A binder for this site on the zinc-finger of transposase IS204/IS1001/IS1096/IS1165, from Clostridia, faces a mixed surface. Its strands present aromatic and aliphatic side chains beside charged and polar ones, so covering the former risks stripping water from the latter. All structures and binding effects described here are computed, not measured.

The target sequence is: MQINNNFIKKLLDLQDLDIIYFNVNNGIFNIFATSSNKQVYCPRCGHITNKVHDRRYQDYEHLPIWNLKTIISLEIKRYKCSCNPEHPFTETFNFIRKHQRRTIAYEKYIFTLAHKNTIQNVADIIGISHGACQRIYNFYAKDKLESLEPEPLTLLGIDDIANVKVIITIQ

The starting nanobody, which is the first baseline, is: EVQLVESGGGVVQPGGSLRLSCVASRITISNSDMAWYRQTPGNQRDWLATIYPPNVTKYADSVKGRFTVSRDNAKNTVYLQMNSLRPEDTALYYCRDQRGQYWGQGTLVTVSS

Structure prediction before any mutation:
């Protein structure tokens, strides 16, 4: 069986992603990818544009594959729209958070580990700083609480004080 | 420091062909994402084509089928073969190391009718 781009794409199962190429170098699984979308909606006017202004690359650490540190090197396009041609805008991806260094899937894995481990133990396991681990935990703990605080019509049986402070303070 | 030197620009008639060259130093192009851009007066640089390892290519719609990017790893050189040239292809053409964000100084192509 040959490992090819289609195999890697299926393995990652990330939305709207095309694999350009991949390698294993110095024990790191490097995956070079781009958006499969050839056009985007302009965030200012809502019209579609396919005019690429430029391209840049950002690395995101993903869940390990076969125990290899896995890096997605993402080609990120900026687009021009006729409504404001002097101010290009950056495409977005649903599997990463802006200004982060890890995929959402990896951040969620880190958050899951923290349910049964101290923040320091998780940081040691993952190989990141305590501060980075704490920030990831805090983001998803707050996000989880906001998603669990239903509108008043759906709060029957849920205690308003349930788990907000406990989740944040359990180490 | 990385240097990229474009050459092969010149004046050509509509329908003609040119091959641009980009000689790289201080990087190994076989492992690099190398791209071609062009710029017309008063406008920003527009992406044309990229060649990725090992030889994956992608093109802007405006040049697909007419332009071909290739490389010669032994010469550490990237090429842009431009066929069926049109007056609107008149521009300053740049080579770029995409990941390193290095630019060449450009080579001028003029398609005059």
């Amino acid at each position: 069986m040959q490992i090819n781009n289609n195999f890697i794409k299926k393995l990652l199962d990330l939305q709207d992603l095309d694999i350009i190429y991949f390698n294993v170098n110095n024990g790191i699984f490097n995956i070079f990818a781009t958006s499969s979308n050839k056009q985007v909606y302009c965030p200012r006017c809502g019209h579609i544009t396919n005019k690429v202004h430029d391209r840049r690359y950002q690395d995101y650490e993903h869940l390990p594959i076969w125990n290899l540190k896995t890096i997605i090197s993402l080609e990120i396009k900026r687009y021009k729209c006729s409504c404001n041609p002097e101010h290009p805008f950056t495409e977005t991806f649903n599997f990463i958070r802006k200004h982060q260094r890890r995929t959402i899937a990896y951040e969620k894995y880190i958050f899951t580990l923290a349910h049964k481990n101290t923040i320091q133990n998780v940081a040691d396991i993952i190989g990141i700083s305590h501060g980075a681990c704490q920030r990831i935990y805090n983001f998803y703990a707050k996000d989880k609480l906001e998603s669990l605080e239903p509108e008043p019509l759906t709060l029957l049986g849920i205690d308003d004080i349930a788990n907000v402070k406990v989740i944040i303070t359990i180490q | 420091e990385v240097q990229l030197v474009e050459s092969g620009g010149g004046v050509v008639q509509p329908g003609g062909s040119l091959r641009l060259s980009c000689v790289a130093s201080r990087i190994t192009i076989s492992n690099s994402d190398m791209a071609w851009y062009r710029q017309t007066p008063g406008n920003q640089r527009d992406w044309l084509a990229t060649i990725y390892p090992p030889n994956v290519t992608k093109y802007a719609d405006s040049v697909k089928g007419r332009f071909t990017v290739s490389r010669d790893n032994a010469k550490n050189t990237v090429y842009l073969q431009m066929n069926s040239l049109r007056p609107e292809d008149t521009a300053l053409y740049y080579c770029r190391d995409q990941r390193g964000q290095y630019w060449g100084q450009g080579t001028l192509v003029t398609v005059s009718s």

At the start, the binder's CDR1 and CDR2 lie by target Ile20 and Tyr21, while CDR3 meets target Phe32, Arg55, Tyr57 and Ser73. The framework reaches target His53, Arg55 and Lys80.

The first design makes G100T in CDR3, where the glycine has no lasting contact with the target. The mutation is computed to be strongly unfavorable, and the binder can no longer be placed reliably. No lost contact explains this, though the loop may need a backbone conformation that a branched threonine resists.

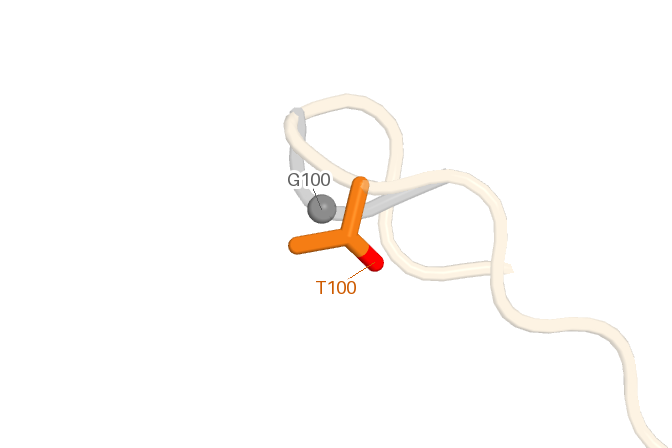
G100T is overlaid on the earlier pose with no target residue near enough to draw; close-ups show old side chains in gray, new ones in orange and target residues in blue. These views use one predicted model apiece and draw its polar contacts as dashes; the text counts only contacts that most of the models share.

S32A and D33I come together in CDR1. Binder Ser32 has no regular partner, and Asp33 hydrogen-bonds to target Tyr21. This design outperforms the start in silico and becomes the baseline. Ala32 stays out of contact, but Ile33 rests against target Phe32 and Tyr57. The pose shifts: binder Tyr52 gives up its hydrogen bond to target Glu75, meets those same rings and hydrogen-bonds to Tyr57, while binder Gln44 and Pro53 lose their packing against target His53 and Tyr21, respectively. Hydrophobic cover for the rings is the likely gain, although neither mutation is tested alone.

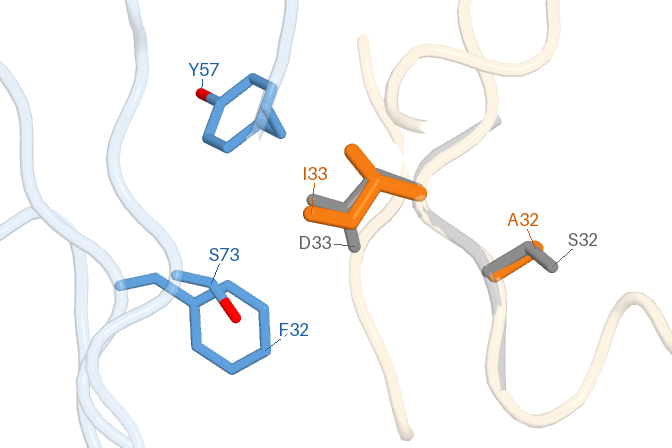
D33I and S32A are shown with target Phe32, Tyr57 and Ser73, the old binder overlaid on the new pose.

K58Y replaces a CDR2 lysine that only grazes target Ile20. The design underperforms badly in silico and yields no dependable complex. So slight a contact does not explain the loss, though a rigid ring may fit poorly where a lysine can bend toward solvent.

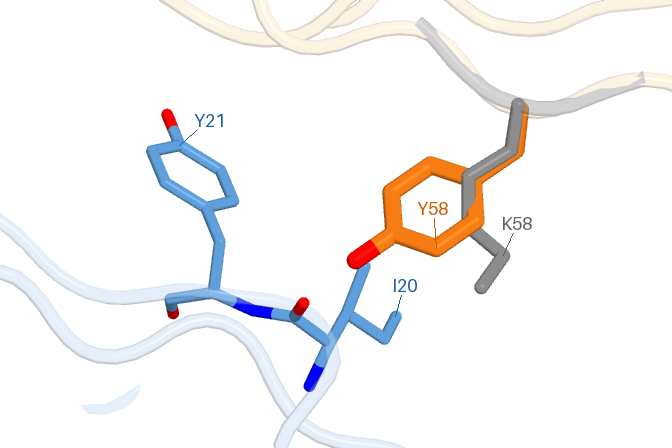
K58Y is overlaid on the earlier pose beside target Ile20 and Tyr21.

Also in CDR2, P54T and V56M alter residues that both lean on target Tyr21. The pair is computed to be highly unfavorable, leaving the binding mode uncertain. Losing proline may loosen the turn, or the longer methionine may crowd the tyrosine, and the two effects cannot be separated.

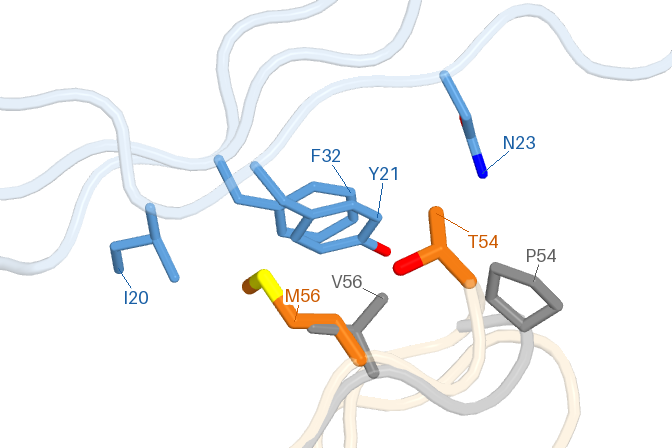
P54T and V56M appear on the earlier pose with target Ile20, Tyr21, Asn23 and Phe32.

The next design combines R96K and R99P in CDR3. Binder Arg96 hydrogen-bonds to the backbone of target Arg55. Binder Arg99 lies along target Tyr57 and Asp59, forming a salt bridge with Asp59 and a hydrogen bond to Ser73. In silico, the design underperforms by a wide margin, with no credible placement. Proline cannot supply arginine's polar contacts, and lysine may miss the backbone bond, so either mutation could be responsible.

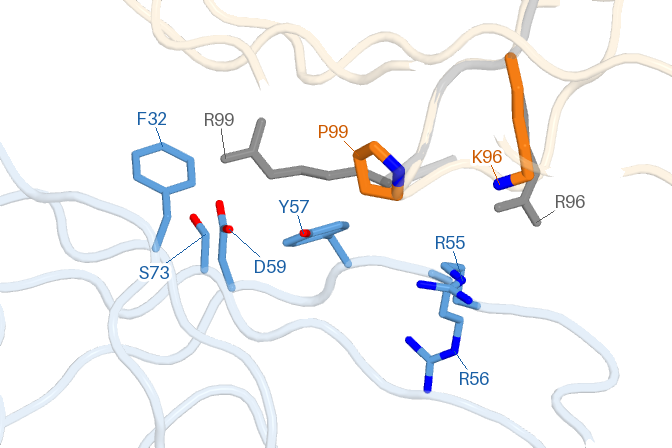
R96K and R99P appear on the earlier pose, with target residues including Arg55, Tyr57, Asp59 and Ser73.

Y52S and V56T change CDR2, where Tyr52 contacts target Ile20, Phe32 and Tyr57, hydrogen-bonding to the last, and Val56 touches target Tyr21. Together they are computed to be very unfavorable. The new contacts cannot be read with confidence, but both mutations trade nonpolar surface for small hydroxyl-bearing side chains, which probably cover this hydrophobic patch poorly.

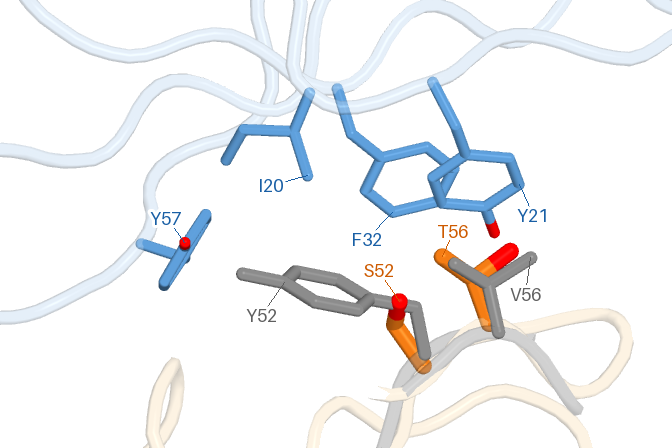
Y52S and V56T are overlaid on the earlier pose near target Ile20, Tyr21, Phe32 and Tyr57.

R99Y changes only the CDR3 arginine that engages target Tyr57, Asp59 and Ser73. It greatly underperforms the baseline in silico, and the complex is poorly defined. Tyrosine can stack and donate a hydrogen bond, but it offers Asp59 no positive charge, which suggests that arginine's charge or shape matters here.

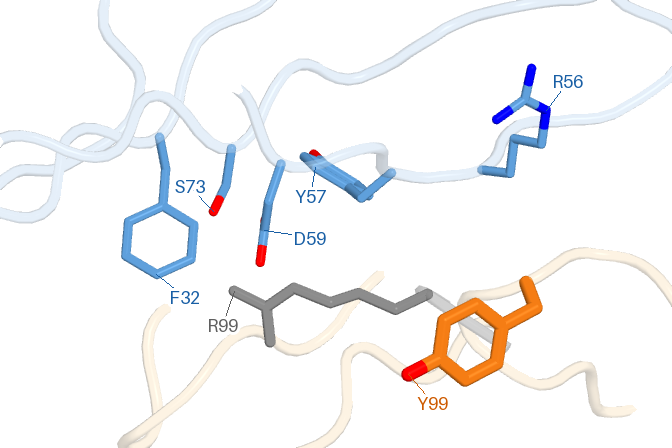
R99Y is shown with target Phe32, Arg56, Tyr57, Asp59 and Ser73.

Y52L is paired with Q98Y. Binder Tyr52 spans target Ile20, Phe32 and Tyr57, while Gln98 in CDR3 lies against Tyr57 and shares a backbone hydrogen bond with it. The combination is computed to be unfavorable, and no reliable pose emerges. Leucine lacks the old ring and hydroxyl, and a ring at 98 could disturb the backbone pairing, but this design cannot apportion the cost.

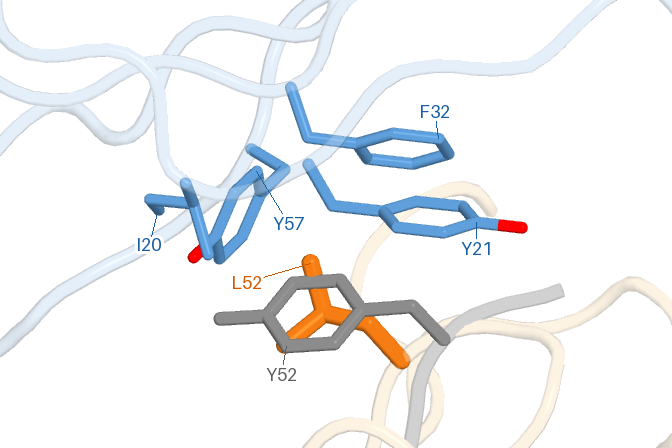
Y52L is shown among target Ile20, Tyr21, Phe32 and Tyr57.

P53M replaces the CDR2 proline that sits against target Phe32. The design underperforms severely in silico, with its position on the target unresolved. Methionine is also nonpolar, so proline's compact shape or its restraint on the backbone is probably what is missed.

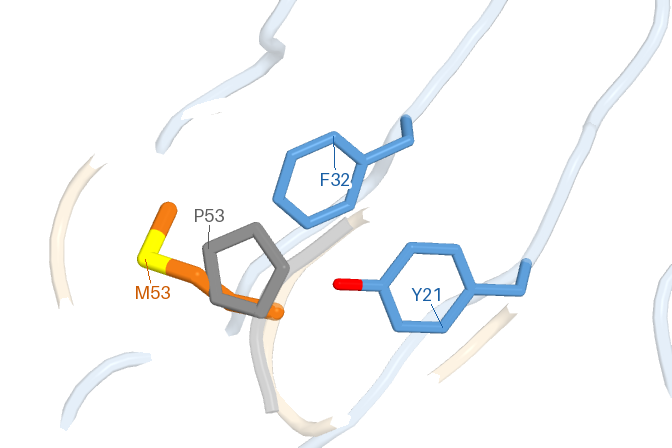
P53M appears on the earlier pose with target Tyr21 and Phe32.

Q98M exchanges the CDR3 glutamine that touches target Tyr57 and pairs with its backbone. This mutation is computed to be strongly favorable and joins S32A and D33I in the baseline. Met98 keeps both interactions and adds packing against target Arg55. A flexible, nonpolar chain plausibly suits the surface formed by the tyrosine ring and the arginine's aliphatic stem, and it has no amide to desolvate.

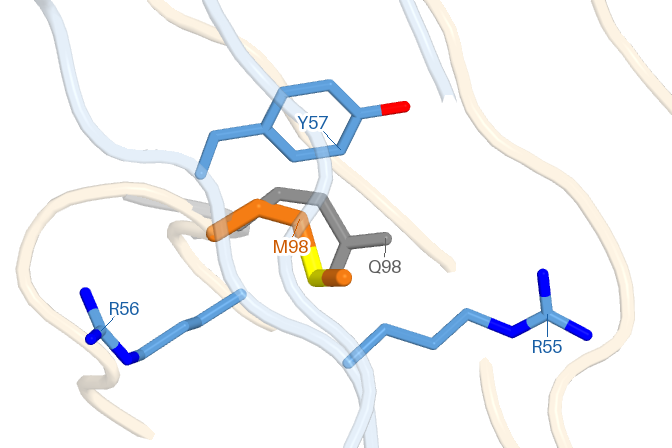
Q98M is shown with target Arg55, Arg56 and Tyr57.

I33T in CDR1 comes with P53E in CDR2. Binder Ile33 covers target Phe32 and Tyr57, while Pro53 touches Phe32 and, in this baseline, hydrogen-bonds through its backbone to target Tyr21. The design underperforms heavily in silico and cannot be positioned with any certainty. Both mutations bring polar groups toward Phe32, which likely erodes the hydrophobic cluster, though their separate shares are unknown.

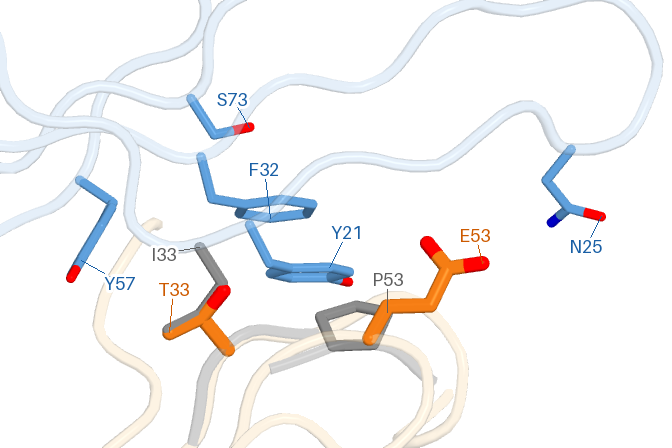
I33T and P53E appear on the earlier pose, with target residues including Tyr21, Phe32 and Tyr57.

P54D puts a carboxylate in place of the CDR2 proline resting on target Tyr21. The design outperforms the baseline in silico, and the mutation is carried forward. Asp54 still lies against Tyr21 and now hydrogen-bonds to both it and target Asn23. A short acceptor seems well matched to their hydroxyl and amide groups. Proline is evidently dispensable here, so the earlier loss with P54T and V56M more likely reflects the residues introduced.

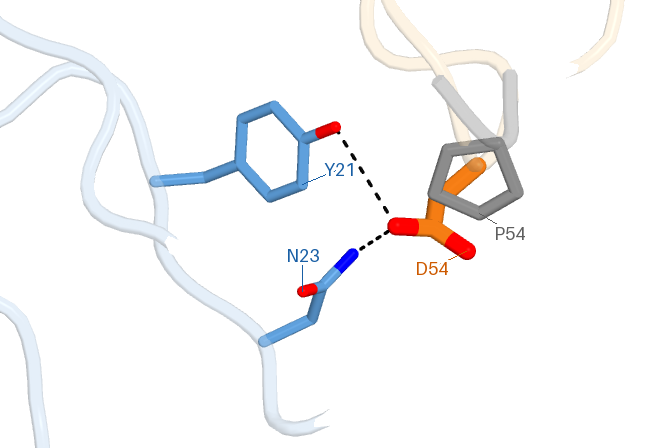
P54D is shown beside target Tyr21 and Asn23.

R99L puts a branched hydrocarbon where the binder's arginine meets target Tyr57, Asp59 and Ser73. It is computed to be highly unfavorable, with no trustworthy pose. Leucine can form neither the salt bridge nor the side-chain hydrogen bond, so, as with tyrosine, nonpolar bulk appears to be a poor substitute.

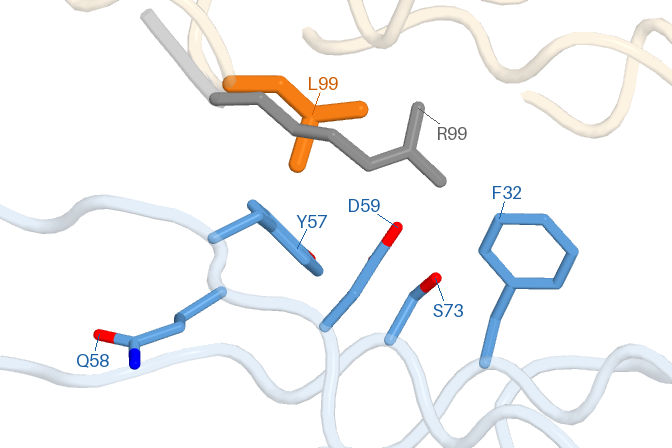
R99L appears on the earlier pose, with target residues including Tyr57, Asp59 and Ser73.

V56L and M98F enlarge two nonpolar binder residues: Val56, on target Tyr21, and Met98, which lies against target Arg55 and Tyr57 and pairs with the latter's backbone. In silico the pair underperforms sharply, leaving the interface undefined. Crowding at either position is plausible. Both designs with a ring at 98 lose ground, but each carries a second mutation.

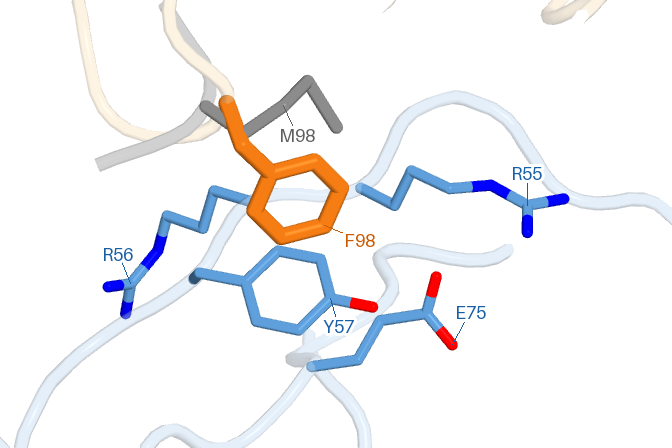
M98F is overlaid on the earlier pose with target Arg55, Arg56, Tyr57 and Glu75.

D54Y replaces the CDR2 aspartate that hydrogen-bonds to target Tyr21 and Asn23. The mutation is computed to be unfavorable. Tyr54 reaches farther along the target, touching Asn23 and Asn25 and hydrogen-bonding to Asn25, but it leaves Tyr21. The new contacts apparently do not repay the loss of the aspartate's paired bonds.

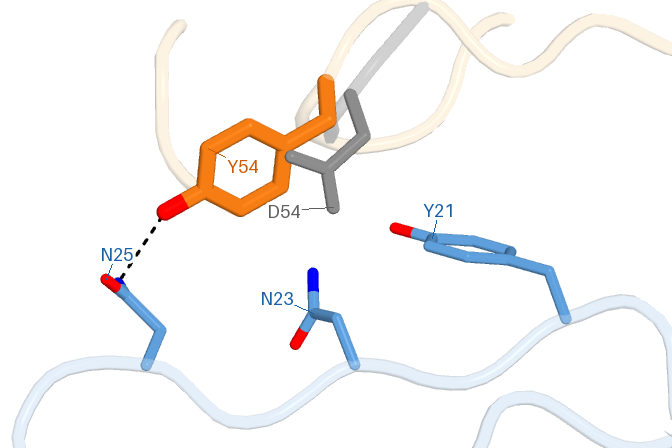
D54Y is shown with target Tyr21, Asn23 and Asn25.

D54K reverses the charge of that same aspartate, the partner of target Tyr21 and Asn23. This design underperforms by a large margin in silico. Lys54 retains packing against Tyr21 but neither hydrogen bond. Its side chain cannot accept such bonds, which supports a preference for a short acceptor, and its positive charge may add a penalty.

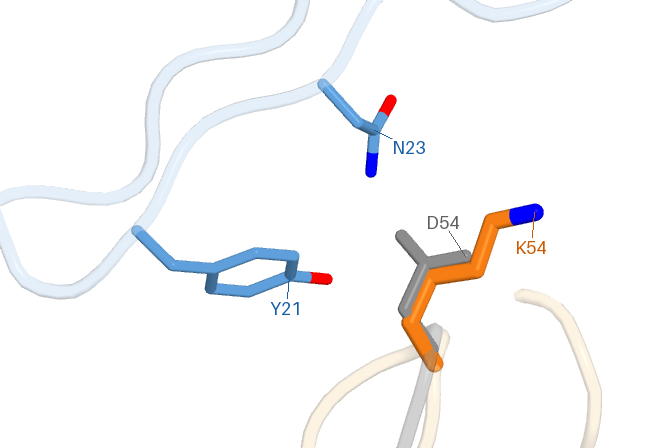
D54K is shown with target Tyr21 and Asn23.

V56W and R99K alter the binder valine on target Tyr21 and the binder arginine at target Tyr57, Asp59 and Ser73. The result is computed to be unfavorable. Trp56 still meets Tyr21, and Lys99 keeps the Tyr57 contact and the salt bridge, but loses the Ser73 bond and the packing against Asp59. Binder Asp54 also loses its bond to Tyr21. Lysine may do only part of arginine's job, or the large indole may disturb CDR2.

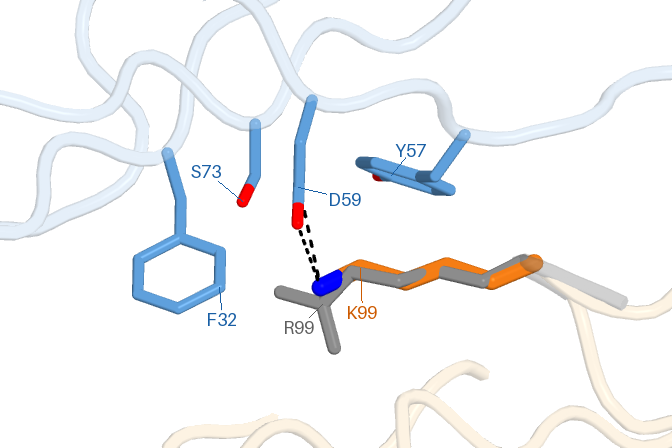
R99K is shown with target Phe32, Tyr57, Asp59 and Ser73.

Y52L is made alone, on a baseline whose Tyr52 touches target Ile20, Tyr21, Phe32 and Tyr57 and hydrogen-bonds to Tyr57. The mutation is computed to be roughly neutral, and the baseline keeps its tyrosine. Leu52 holds on to Ile20 and Tyr57 but drops the other contacts and the hydrogen bond, while binder Gln44 loses a bond to the backbone of target Val52. Nonpolar contact with Ile20 and Tyr57 may therefore suffice. This also casts suspicion on Q98Y in the earlier pairing, although that baseline differs.

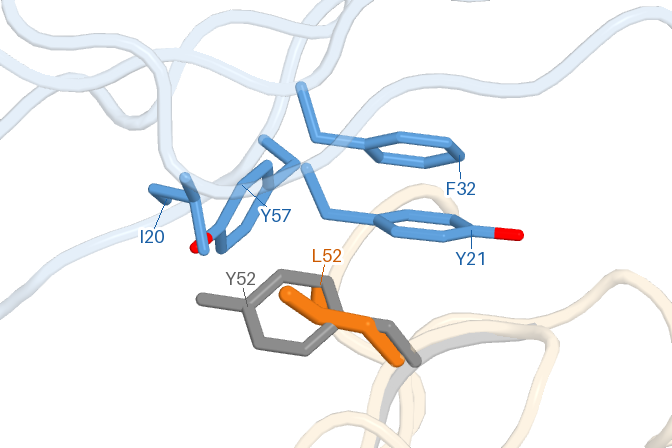
Y52L is shown against target Ile20, Tyr21, Phe32 and Tyr57.

The best design overall carries S32A, D33I, P54D and Q98M. It far outperforms the start in silico, and its interface is predicted with confidence.

Its sequence is: EVQLVESGGGVVQPGGSLRLSCVASRITISNAIMAWYRQTPGNQRDWLATIYPDNVTKYADSVKGRFTVSRDNAKNTVYLQMNSLRPEDTALYYCRDMRGQYWGQGTLVTVSS

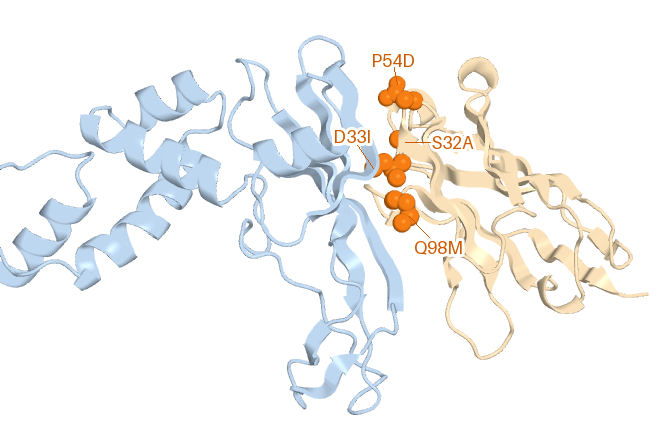
The whole final complex shows the target in pale blue and the binder in pale orange, with side chains that differ from the start as orange spheres.

The predictions favor a binder that covers target Ile20, Tyr21, Phe32 and Tyr57 with nonpolar side chains and places matched polar groups around them. On the binder, that means isoleucine at 33 (introduced together with Ala32), proline at 53, and tyrosine or leucine at 52. Position 98 is best served by a flexible methionine lying against target Arg55 and Tyr57, with its backbone hydrogen bond intact. The favored polar partners are Asp54, a short acceptor for target Tyr21 and Asn23, and Arg99, which reaches both target Asp59 and Ser73.

The predictions argue against uncharged replacements for binder Arg99, lysine or tyrosine at 54, and methionine at 53. Binder Gly100 and Lys58 are worth keeping despite their sparse contacts, since the one substitution tried at each is very costly in silico. Rings at 98, polar residues at 33 or 53, serine at 52 and replacements for Val56 or Arg96 also look unpromising, though that evidence comes only from paired mutations.